Researcher: The target is an acyl-CoA thioesterase from Acinetobacter, possibly just one domain of it. The site is a stretch of helices and adjoining loops, mixing hydrophobic, acidic and amide side chains. The binder is an antibody Fv, numbered sequentially along each chain.

Target sequence: MRNHFKQAKFVSQITWTVEMDAILIENSGLDIQALEQLLNVEEIEIQERKRILGLIKRNRQLRKIF

Starting binder: VH: QVQLQESGPGLVKPSETLSLTCTVSGGSISNLYLSWGWIRQPPGKGLEWIGSILSIGNTAYNPSLKSRVTISVDTSKNQFSLKMNSMTAADTAVYYCARLRPFLMNKGRLYVTKTFDYWGQGTLVTVSS VL: QSALTQPPSVSGAPGQRVAISCTGSSANIGPDSFVHWYQQLPRTAPKLLIYGDSKRPSGVPDRFSGSQSGTSASLVITGLQPEDEADYFCQSTGDSPLVKVFGTGTKVTVL

Folding the sequences together gives this model.
């Protein structure tokens, strides 16, 4: 509820399949531009999907995942 | 060895739809990381990328052609296809299918770059009334 | 999307060195992109010649070499042979990351 109007909600323009998620997870250590090339999916879509799946370190600081 | 072969009509009337099929042999189209592309070359001119498709169905298209191009894959037949609507004389060209292979490259960080490493022999498509 | 710029033709005698330039915008050729080269012999399909700026696929002689600097790439043929007479095309990223763009092509003539 707080920050509702500050957060522009990204709406995916594509449907992610199990196979796309598998490729993303298997190669999650690669940079976004590399993933974009592997999947034929634009960077913004990959950024959001990685965030949804819990695969991304936070942009402002390197968060430890574990 | 992987081989690619284009098939389809060599003559298309103006305003009609081109439909081409590429048959892949000596390898599987189902590899998740390989892409399959269409490229054309007007007689005596250069190469123009039309688009490509992953076996999982994700496409990328040349923005100048995207509104009239559909690329599809049929893994059961080991084939991928091109449809191009609203053909004109400017679309007369040799049409190639090709495999697009990813490479991991290190240039201070890891990149993926894709290259067309196997090509079909090409098929001439003439657009004429 | 404009094609990458190449000279229309270059020529050399057998045994000589020729160089083919390939120039684009910083979106096309730069630190985060890679240039590939294709050889097209007369009446045949293109064949991958150089990938990743400078790497040779198996079967490509070491007299073919590639490099990238700034917004340009170069293909060099040393020890020019009659069978090198062909069209040569560079290829890189278009103005958007998923777009592929070829160069205008260079005809190599062996004198």
């Amino acid at each position: 509820m707080r920050n509702h109007f500050k957060q522009a909600k990204f709406v995916s323009q594509i449907t992610w399949t199990v196979e796309m998620d598998a490729i993303l997870i298997e190669n999650s250590g690669l940079d976004i531009q590399a993933l974009e090339q592997l999947l034929n999916v634009e960077e913004i879509e990959i950024q959001e999907r990685k965030r949804i799946l819990g695969l991304i370190k936070r942009n402002r600081q390197l968060r430890k995942i574990f | 060895q992987v081989q690619l072969q284009e098939s389809g009509p060599g003559l298309v009337k103006p305003s009609e739809t081109l439909s081409l099929t590429c048959t892949v042999s000596g390898g599987s189209i189902s590899n998740l990381y390989l892409s399959w592309g269409w490229i054309r070359q007007p007689p005596g001119k250069g190469l123009e990328w039309i688009g490509s498709i992953l076996s999982i169905g994700n496409t990328a298209y040349n923005p100048s052609l995207k509104s009239r191009v559909t690329i599809s894959v049929d893994t059961s037949k080991n084939q991928f296809s091109l449809k191009m609507n609203s053909m004109t004389a400017a679309d007369t060209a040799v049409y190639y299918c090709a495999r697009l292979r990813p490479f991991l490259m290190n240039k201070g960080r890891l990149y993926v770059t894709k290259t067309f490493d196997y090509w079909g022999q090409g098929t001439l498509v003439t657009v004429s009334s | 999307q404009s094609a990458l710029t190449q000279p229309p033709s270059v020529s050399g005698a057998p045994g000589q060195r020729v160089a083919i330039s390939c120039t684009g915008s910083s979106a096309n050729i730069g630190p985060d992109s890679f240039v590939h080269w294709y050889q097209q012999l007369p009446r045949t399909a293109p064949k991958l010649l150089i990938y990743g700026d400078s790497k040779r696929p198996s079967g490509v002689p070491d007299r073919f070499s590639g490099s990238q600097s700034g917004t340009s790439a170069s293909l060099v043929i040393t020890g020019l042979q009659p069978e090198d007479e062909a069209d040569y095309f560079c290829q890189s990223t278009g103005d958007s990351p998923l777009v592929k763009v070829f160069g205008t092509g260079t005809k190599v003539t062996v004198l």

Modeller: Every structure and binding effect here is a computational prediction rather than a laboratory measurement. Binder residues are marked heavy-chain or light-chain; unmarked ones belong to the target. Each mutant is built on the current lead, initially the starting binder, and compared with it.

Researcher: What is the verdict on heavy-chain Y33W, in CDR-H1: tighter, looser or the same?

Modeller: Much looser, by prediction. Heavy-chain Tyr33 rests against the target's Ile23 and Leu38 and hydrogen-bonds to Glu26 and Asn27. With tryptophan, the complex cannot be placed reliably. The larger ring lacks a hydroxyl and probably cannot serve both the hydrophobic and polar partners.

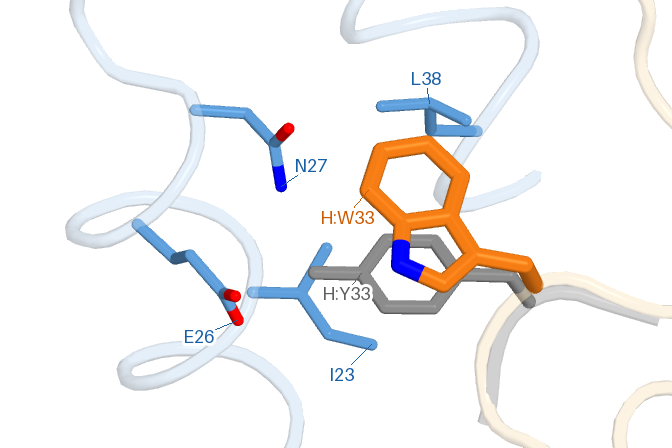
Heavy-chain Y33W overlaid on the earlier pose near target Ile23, Glu26, Asn27 and Leu38, with the old side chain gray, the new orange and target residues blue. Only one of the repeated predictions is pictured each time, with dashes for its possible hydrogen bonds; a bond that most other predictions lack is treated as absent in the text.

Researcher: Is the effect of heavy-chain Y33I with L54E, in CDR-H2, positive, negative or null?

Modeller: Strongly negative for predicted affinity, with no dependable binding geometry. Isoleucine cannot make tyrosine's side-chain hydrogen bonds, and glutamate puts a charge where heavy-chain Leu54 lies against Leu39 and Asn40. Either could be responsible.

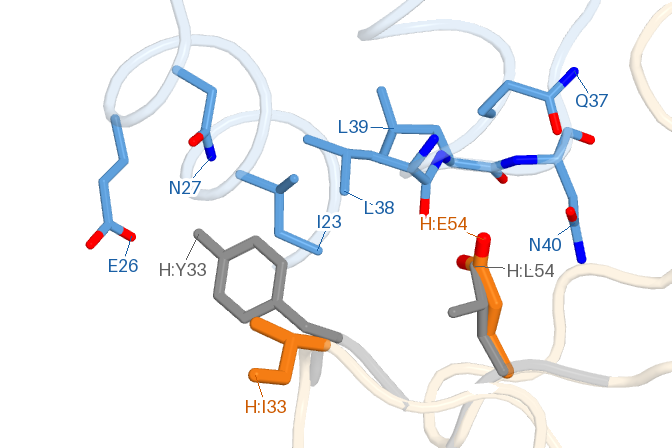
Heavy-chain Y33I and L54E overlaid on the earlier pose, with target residues including Ile23, Glu26, Leu39 and Asn40.

Researcher: What consequence does heavy-chain T59F, in CDR-H2, have for binding?

Modeller: Predicted binding becomes far weaker, and the pose is uncertain. Heavy-chain Thr59 only grazes Asn40, so its contacts don't explain the loss.

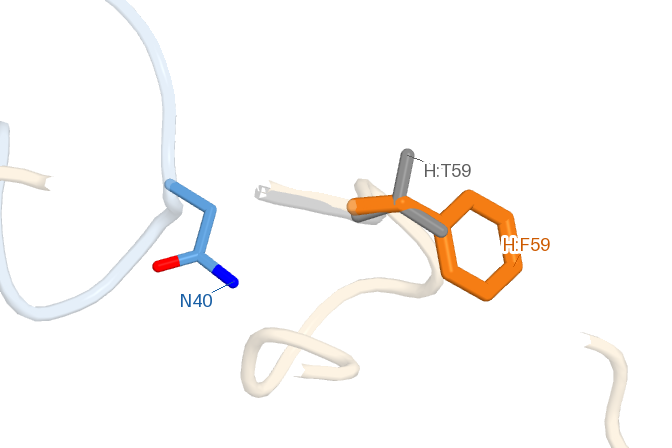
Heavy-chain T59F overlaid on the earlier pose beside target Asn40.

Researcher: Does the mutant with heavy-chain F103E and Y111L, both in CDR-H3, outperform the current lead?

Modeller: Yes, it is predicted to bind better and becomes the current lead. Heavy-chain Tyr111 only brushes Ala34, whereas leucine settles against Gln33. Heavy-chain position 103 has no lasting target contact before or after. Heavy-chain Pro102 now meets Leu38, and the backbone of heavy-chain Val112 hydrogen-bonds to Gln33, while heavy-chain Arg109 loses its bond to that glutamine. The loop seems to sit more snugly, though neither substitution can be credited alone.

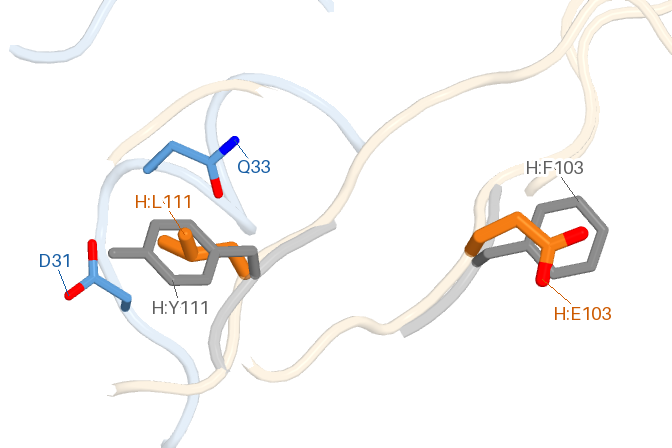
Heavy-chain Y111L and F103E, with target Asp31 and Gln33.

Researcher: Is binding preserved, improved or reduced after heavy-chain K107R, in the same loop?

Modeller: Improved, in the prediction, so the current lead now carries this substitution too. Neither lysine nor arginine touches the target persistently. However, heavy-chain Leu110 gains a backbone-to-backbone hydrogen bond with Asp31, and light-chain Asp32 now contacts Gln33 and forms a backbone hydrogen bond with it. The benefit is presumably indirect, perhaps through loop shape.

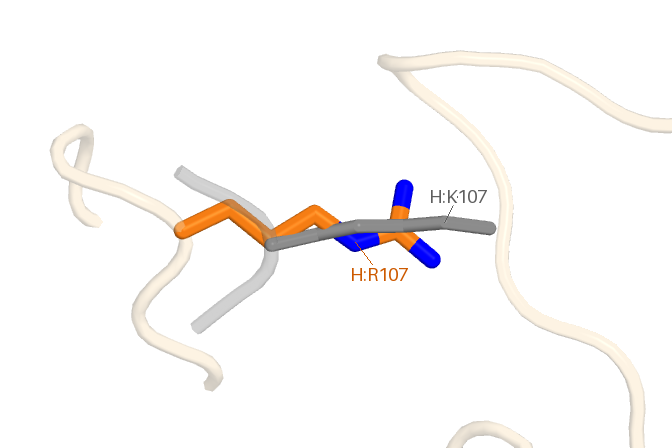
Heavy-chain K107R, with no target residue near enough to draw.

Researcher: Is the heavy-chain L111K mutant a stronger binder?

Modeller: No, it is predicted to be weaker. Lysine keeps the leucine's contacts with Asp31 and Gln33 and adds a salt bridge to Asp31. But the backbone hydrogen bonds of heavy-chain Leu110 and light-chain Asp32 disappear, and heavy-chain Arg109 fits less closely against Asp31. The added charge pair apparently fails to repay the disturbance to its neighbours.

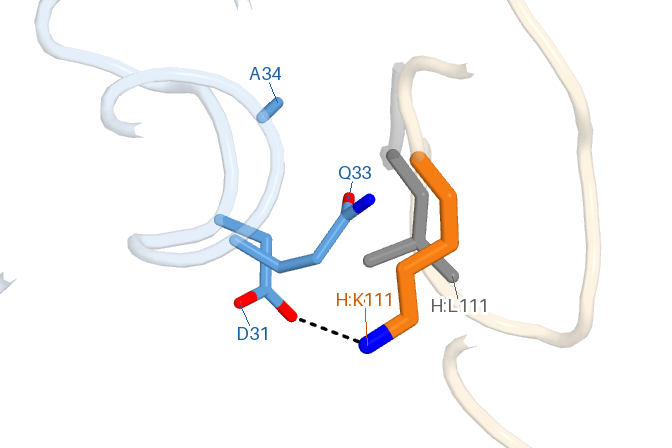
Heavy-chain L111K, with target Asp31, Gln33 and Ala34.

Researcher: Tighter, looser or the same for heavy-chain Y33L with V112I, in CDR-H3?

Modeller: Much looser, as modelled. Isoleucine retains valine's contacts with Ala34, Gln37 and Leu38 and its backbone bond to Gln33. The leucine replacing heavy-chain Tyr33 keeps only Leu38, giving up Ile23 and the bonds to Glu26 and Asn27. Heavy-chain Pro102 and Leu104 also lose hydrophobic contacts. The missing tyrosine is the likelier cause, though the pair doesn't isolate it.

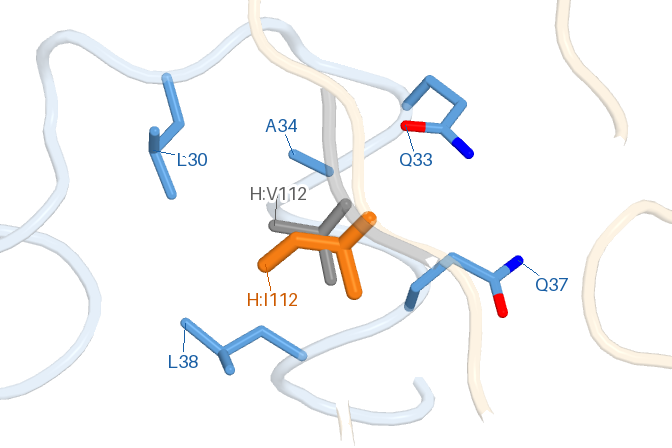
Heavy-chain V112I, with target Leu30, Gln33, Ala34, Gln37 and Leu38.

Researcher: What is the effect on affinity of heavy-chain A60Q, in CDR-H2, with light-chain D32Y, in CDR-L1?

Modeller: The predicted effect is strongly negative. Glutamine reaches Asn40 and hydrogen-bonds to its backbone, where alanine makes only glancing contact. The light-chain tyrosine still meets Gln33 but loses the aspartate's backbone bond. Heavy-chain Leu104 leaves Leu30, and heavy-chain Leu110 loses its bond to Asp31. Gains at one side of the site seem outweighed by losses at the other.

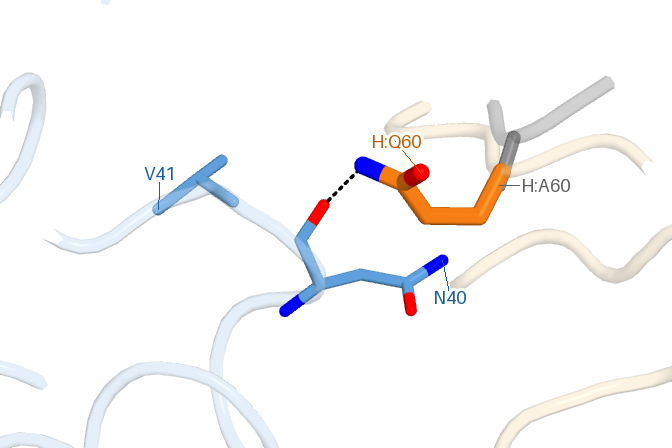
Heavy-chain A60Q, with target Asn40 and Val41.

Researcher: What does heavy-chain N58L, in CDR-H2, do to binding?

Modeller: Binding is expected to become far weaker. Heavy-chain Asn58 lies against Met20, hydrogen-bonds to the backbone of Leu39, and bonds to Asn40 through its own backbone. Leucine keeps only the Met20 contact. Although similar in size, it has no amide to offer the target's backbone, and that bond probably holds this loop in place.

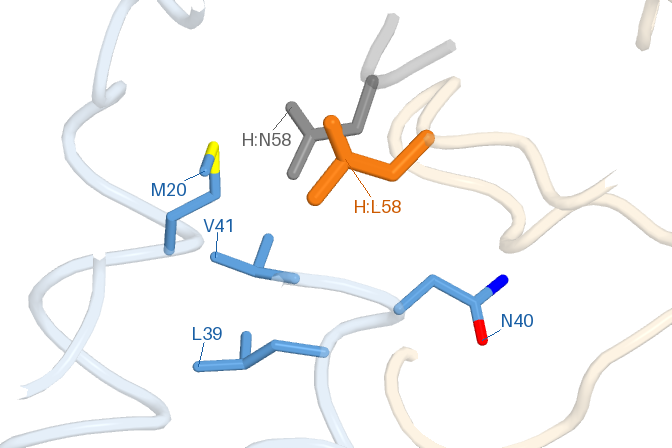
Heavy-chain N58L, with target Met20, Leu39, Asn40 and Val41.

Researcher: Does heavy-chain K114N, in CDR-H3, outperform the current lead?

Modeller: No, they are predicted to perform alike, and the current lead stays. Heavy-chain Lys114 lies along Gln37 and hydrogen-bonds to its backbone, while the shorter asparagine hardly reaches it. Light-chain Lys100 also loses its bond to Gln37. These bonds appear to add little, perhaps because water competes well for them.

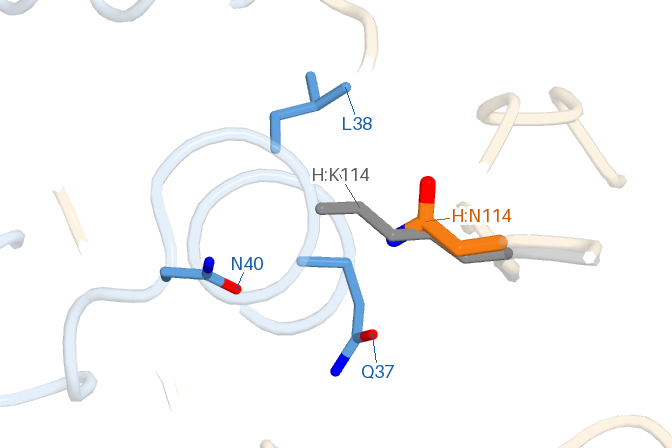
Heavy-chain K114N, with target Gln37, Leu38 and Asn40.

Researcher: Is binding preserved, improved or reduced with heavy-chain L104E and R109L, both in CDR-H3?

Modeller: Greatly reduced, by prediction. Heavy-chain Leu104 leans on Leu30, but glutamate leaves it and just skims Phe66. The leucine replacing heavy-chain Arg109 still touches Asp31 but cannot form the salt bridge. A hydrophobic match and a charge match vanish together, so their shares are unknown.

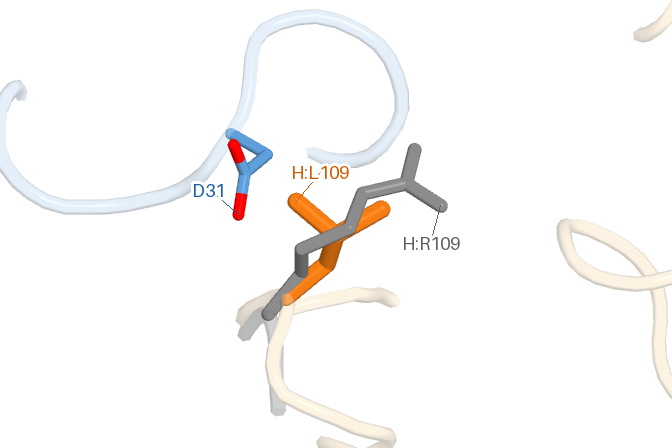
Heavy-chain R109L beside target Asp31, with the old binder overlaid on the new pose.

Researcher: Is the mutant with heavy-chain P102R, in CDR-H3, a stronger binder?

Modeller: No, it is modelled as weaker. Arginine contacts Leu38 as proline does, but gains no polar partner on the target, and heavy-chain Lys114 lies less closely against Gln37. Proline's rigid, nonpolar ring plausibly suits this spot better than a flexible, charged chain.

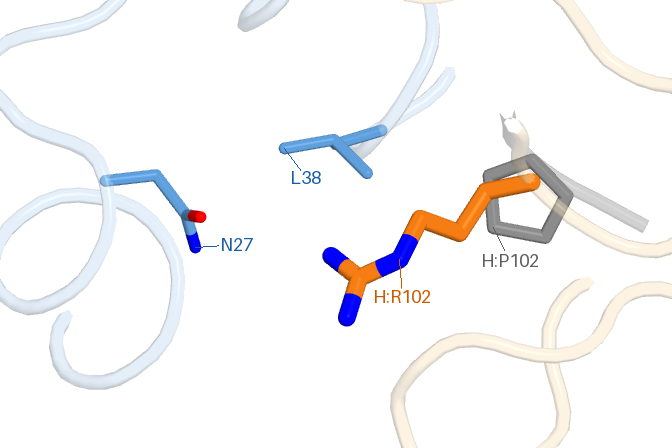
Heavy-chain P102R, with target Asn27 and Leu38.

Researcher: What is the verdict on heavy-chain L54T together with L110M?

Modeller: Looser, in the prediction. Methionine keeps the Leu30 contact and the backbone bond to Asp31. Threonine still touches Asn40 but no longer reaches Leu39 as heavy-chain Leu54 does. That lost hydrophobic contact is a plausible cause, though neither substitution is tested alone.

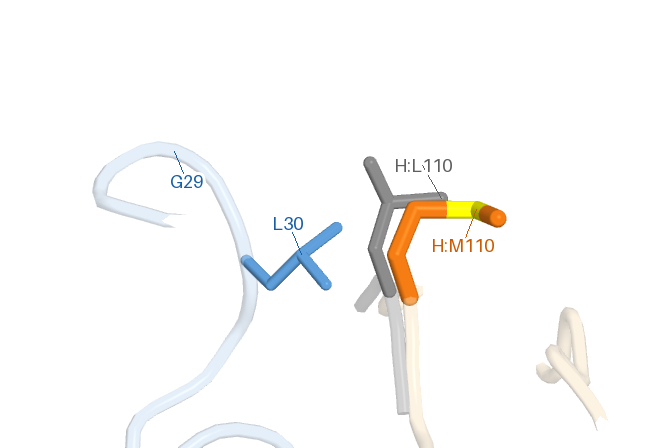
Heavy-chain L110M, with target Gly29 and Leu30.

Researcher: Is the effect of heavy-chain T59H positive, negative or null?

Modeller: Essentially null for predicted affinity, so it is not kept. Histidine, like threonine, only grazes Asn40. A ring can evidently fit here, so bulk alone is a poor explanation for the phenylalanine result, which also comes from a different background.

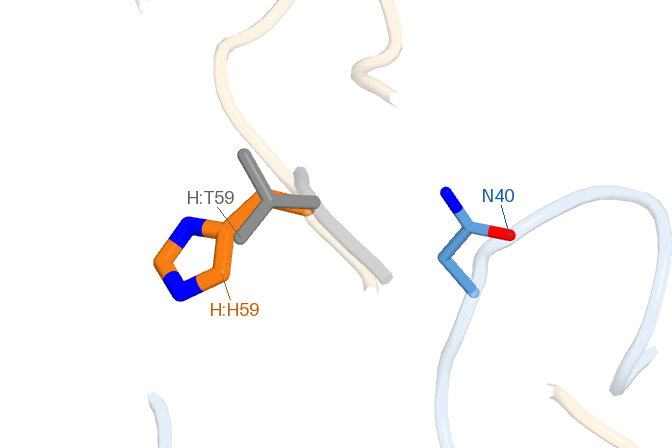
Heavy-chain T59H beside target Asn40.

Researcher: What consequence do heavy-chain T59K and L110N have together?

Modeller: Little or none; predicted binding is about unchanged, and the current lead stands. Lysine remains at the fringe of Asn40. Asparagine keeps both the Leu30 contact and the backbone bond to Asp31, which suggests that heavy-chain position 110 works mainly through its backbone.

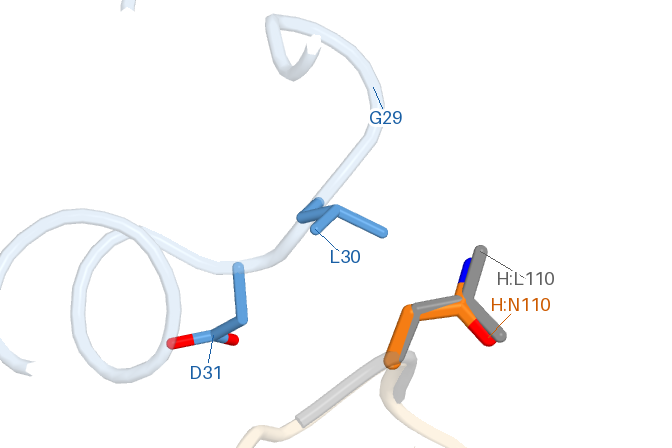
Heavy-chain L110N, with target Gly29, Leu30 and Asp31.

Researcher: Does heavy-chain Y33D with I56G, in CDR-H2, outperform the current lead?

Modeller: No, it is predicted to underperform badly, and no credible pose emerges. Aspartate removes the ring that covers Ile23 and Leu38 and brings negative charge near Glu26. Glycine removes the side chain that meets Glu19. Both may contribute.

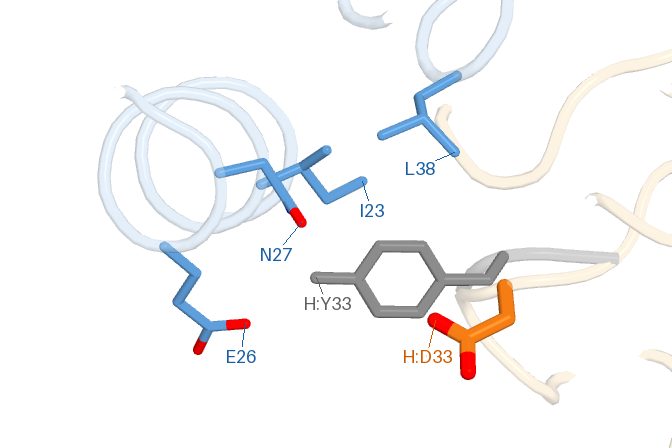
Heavy-chain Y33D overlaid on the earlier pose, with target Ile23, Glu26, Asn27 and Leu38.

Researcher: Is binding preserved, improved or reduced with heavy-chain L104I and L111W?

Modeller: Greatly reduced, as computed. Isoleucine contacts Ile65 instead of Leu30, and tryptophan keeps Gln33 but loses Asp31. The backbone bonds of heavy-chain Leu110 and light-chain Asp32 go too, as they do with lysine at heavy-chain position 111. The loop's fit seems sensitive to side-chain shape, though either substitution could be disturbing it.

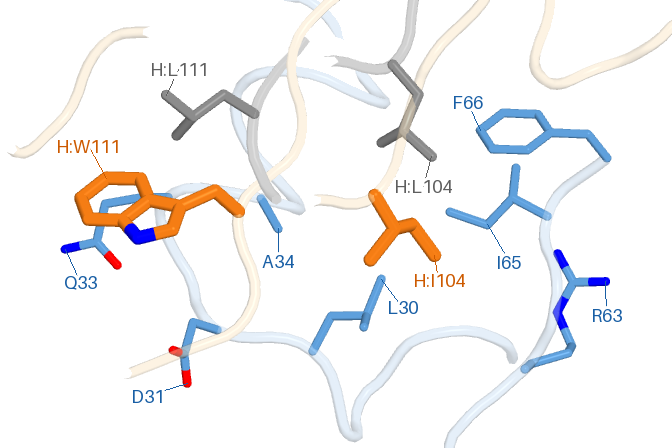
Heavy-chain L111W and L104I, with target residues including Leu30, Asp31, Gln33 and Ile65.

Researcher: Which design is best overall?

Modeller: The one carrying heavy-chain F103E, K107R and Y111L, all in CDR-H3. It is predicted to bind far better than the starting binder, with a confidently modelled interface.

Final binder: VH: QVQLQESGPGLVKPSETLSLTCTVSGGSISNLYLSWGWIRQPPGKGLEWIGSILSIGNTAYNPSLKSRVTISVDTSKNQFSLKMNSMTAADTAVYYCARLRPELMNRGRLLVTKTFDYWGQGTLVTVSS VL: QSALTQPPSVSGAPGQRVAISCTGSSANIGPDSFVHWYQQLPRTAPKLLIYGDSKRPSGVPDRFSGSQSGTSASLVITGLQPEDEADYFCQSTGDSPLVKVFGTGTKVTVL

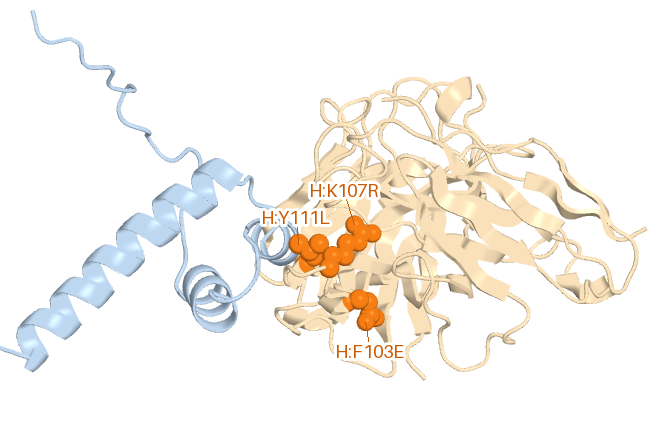
The whole final complex, with the target pale blue, the binder pale orange and side chains that differ from the start as orange spheres.

Researcher: What does this target want from a binder?

Modeller: The predictions favor side chains that combine close fit with well-placed polar groups. Heavy-chain Tyr33 supplies a ring for Ile23 and Leu38 plus hydrogen bonds to Glu26 and Asn27, and every mutant replacing it fares much worse. Heavy-chain Asn58 supplies an amide for the Leu39 backbone, and heavy-chain Pro102 a compact nonpolar surface for Leu38. Paired substitutions suggest, less firmly, keeping heavy-chain Leu54 against Leu39, Leu104 against Leu30 and Arg109 opposite Asp31.

They also favor heavy-chain Leu111 and Arg107, with CDR-H3 seated so that heavy-chain Leu110 and Val112, together with light-chain Asp32, make backbone hydrogen bonds to the target's Asp31 and Gln33. Heavy-chain positions 59, 110 and 114 accept some polar replacements, though phenylalanine at the first is best avoided. So are substitutions that trade a hydrogen-bonding side chain at heavy-chain position 33 or 58 for a hydrophobic one, or that add a salt bridge or hydrogen bond at the cost of those backbone contacts.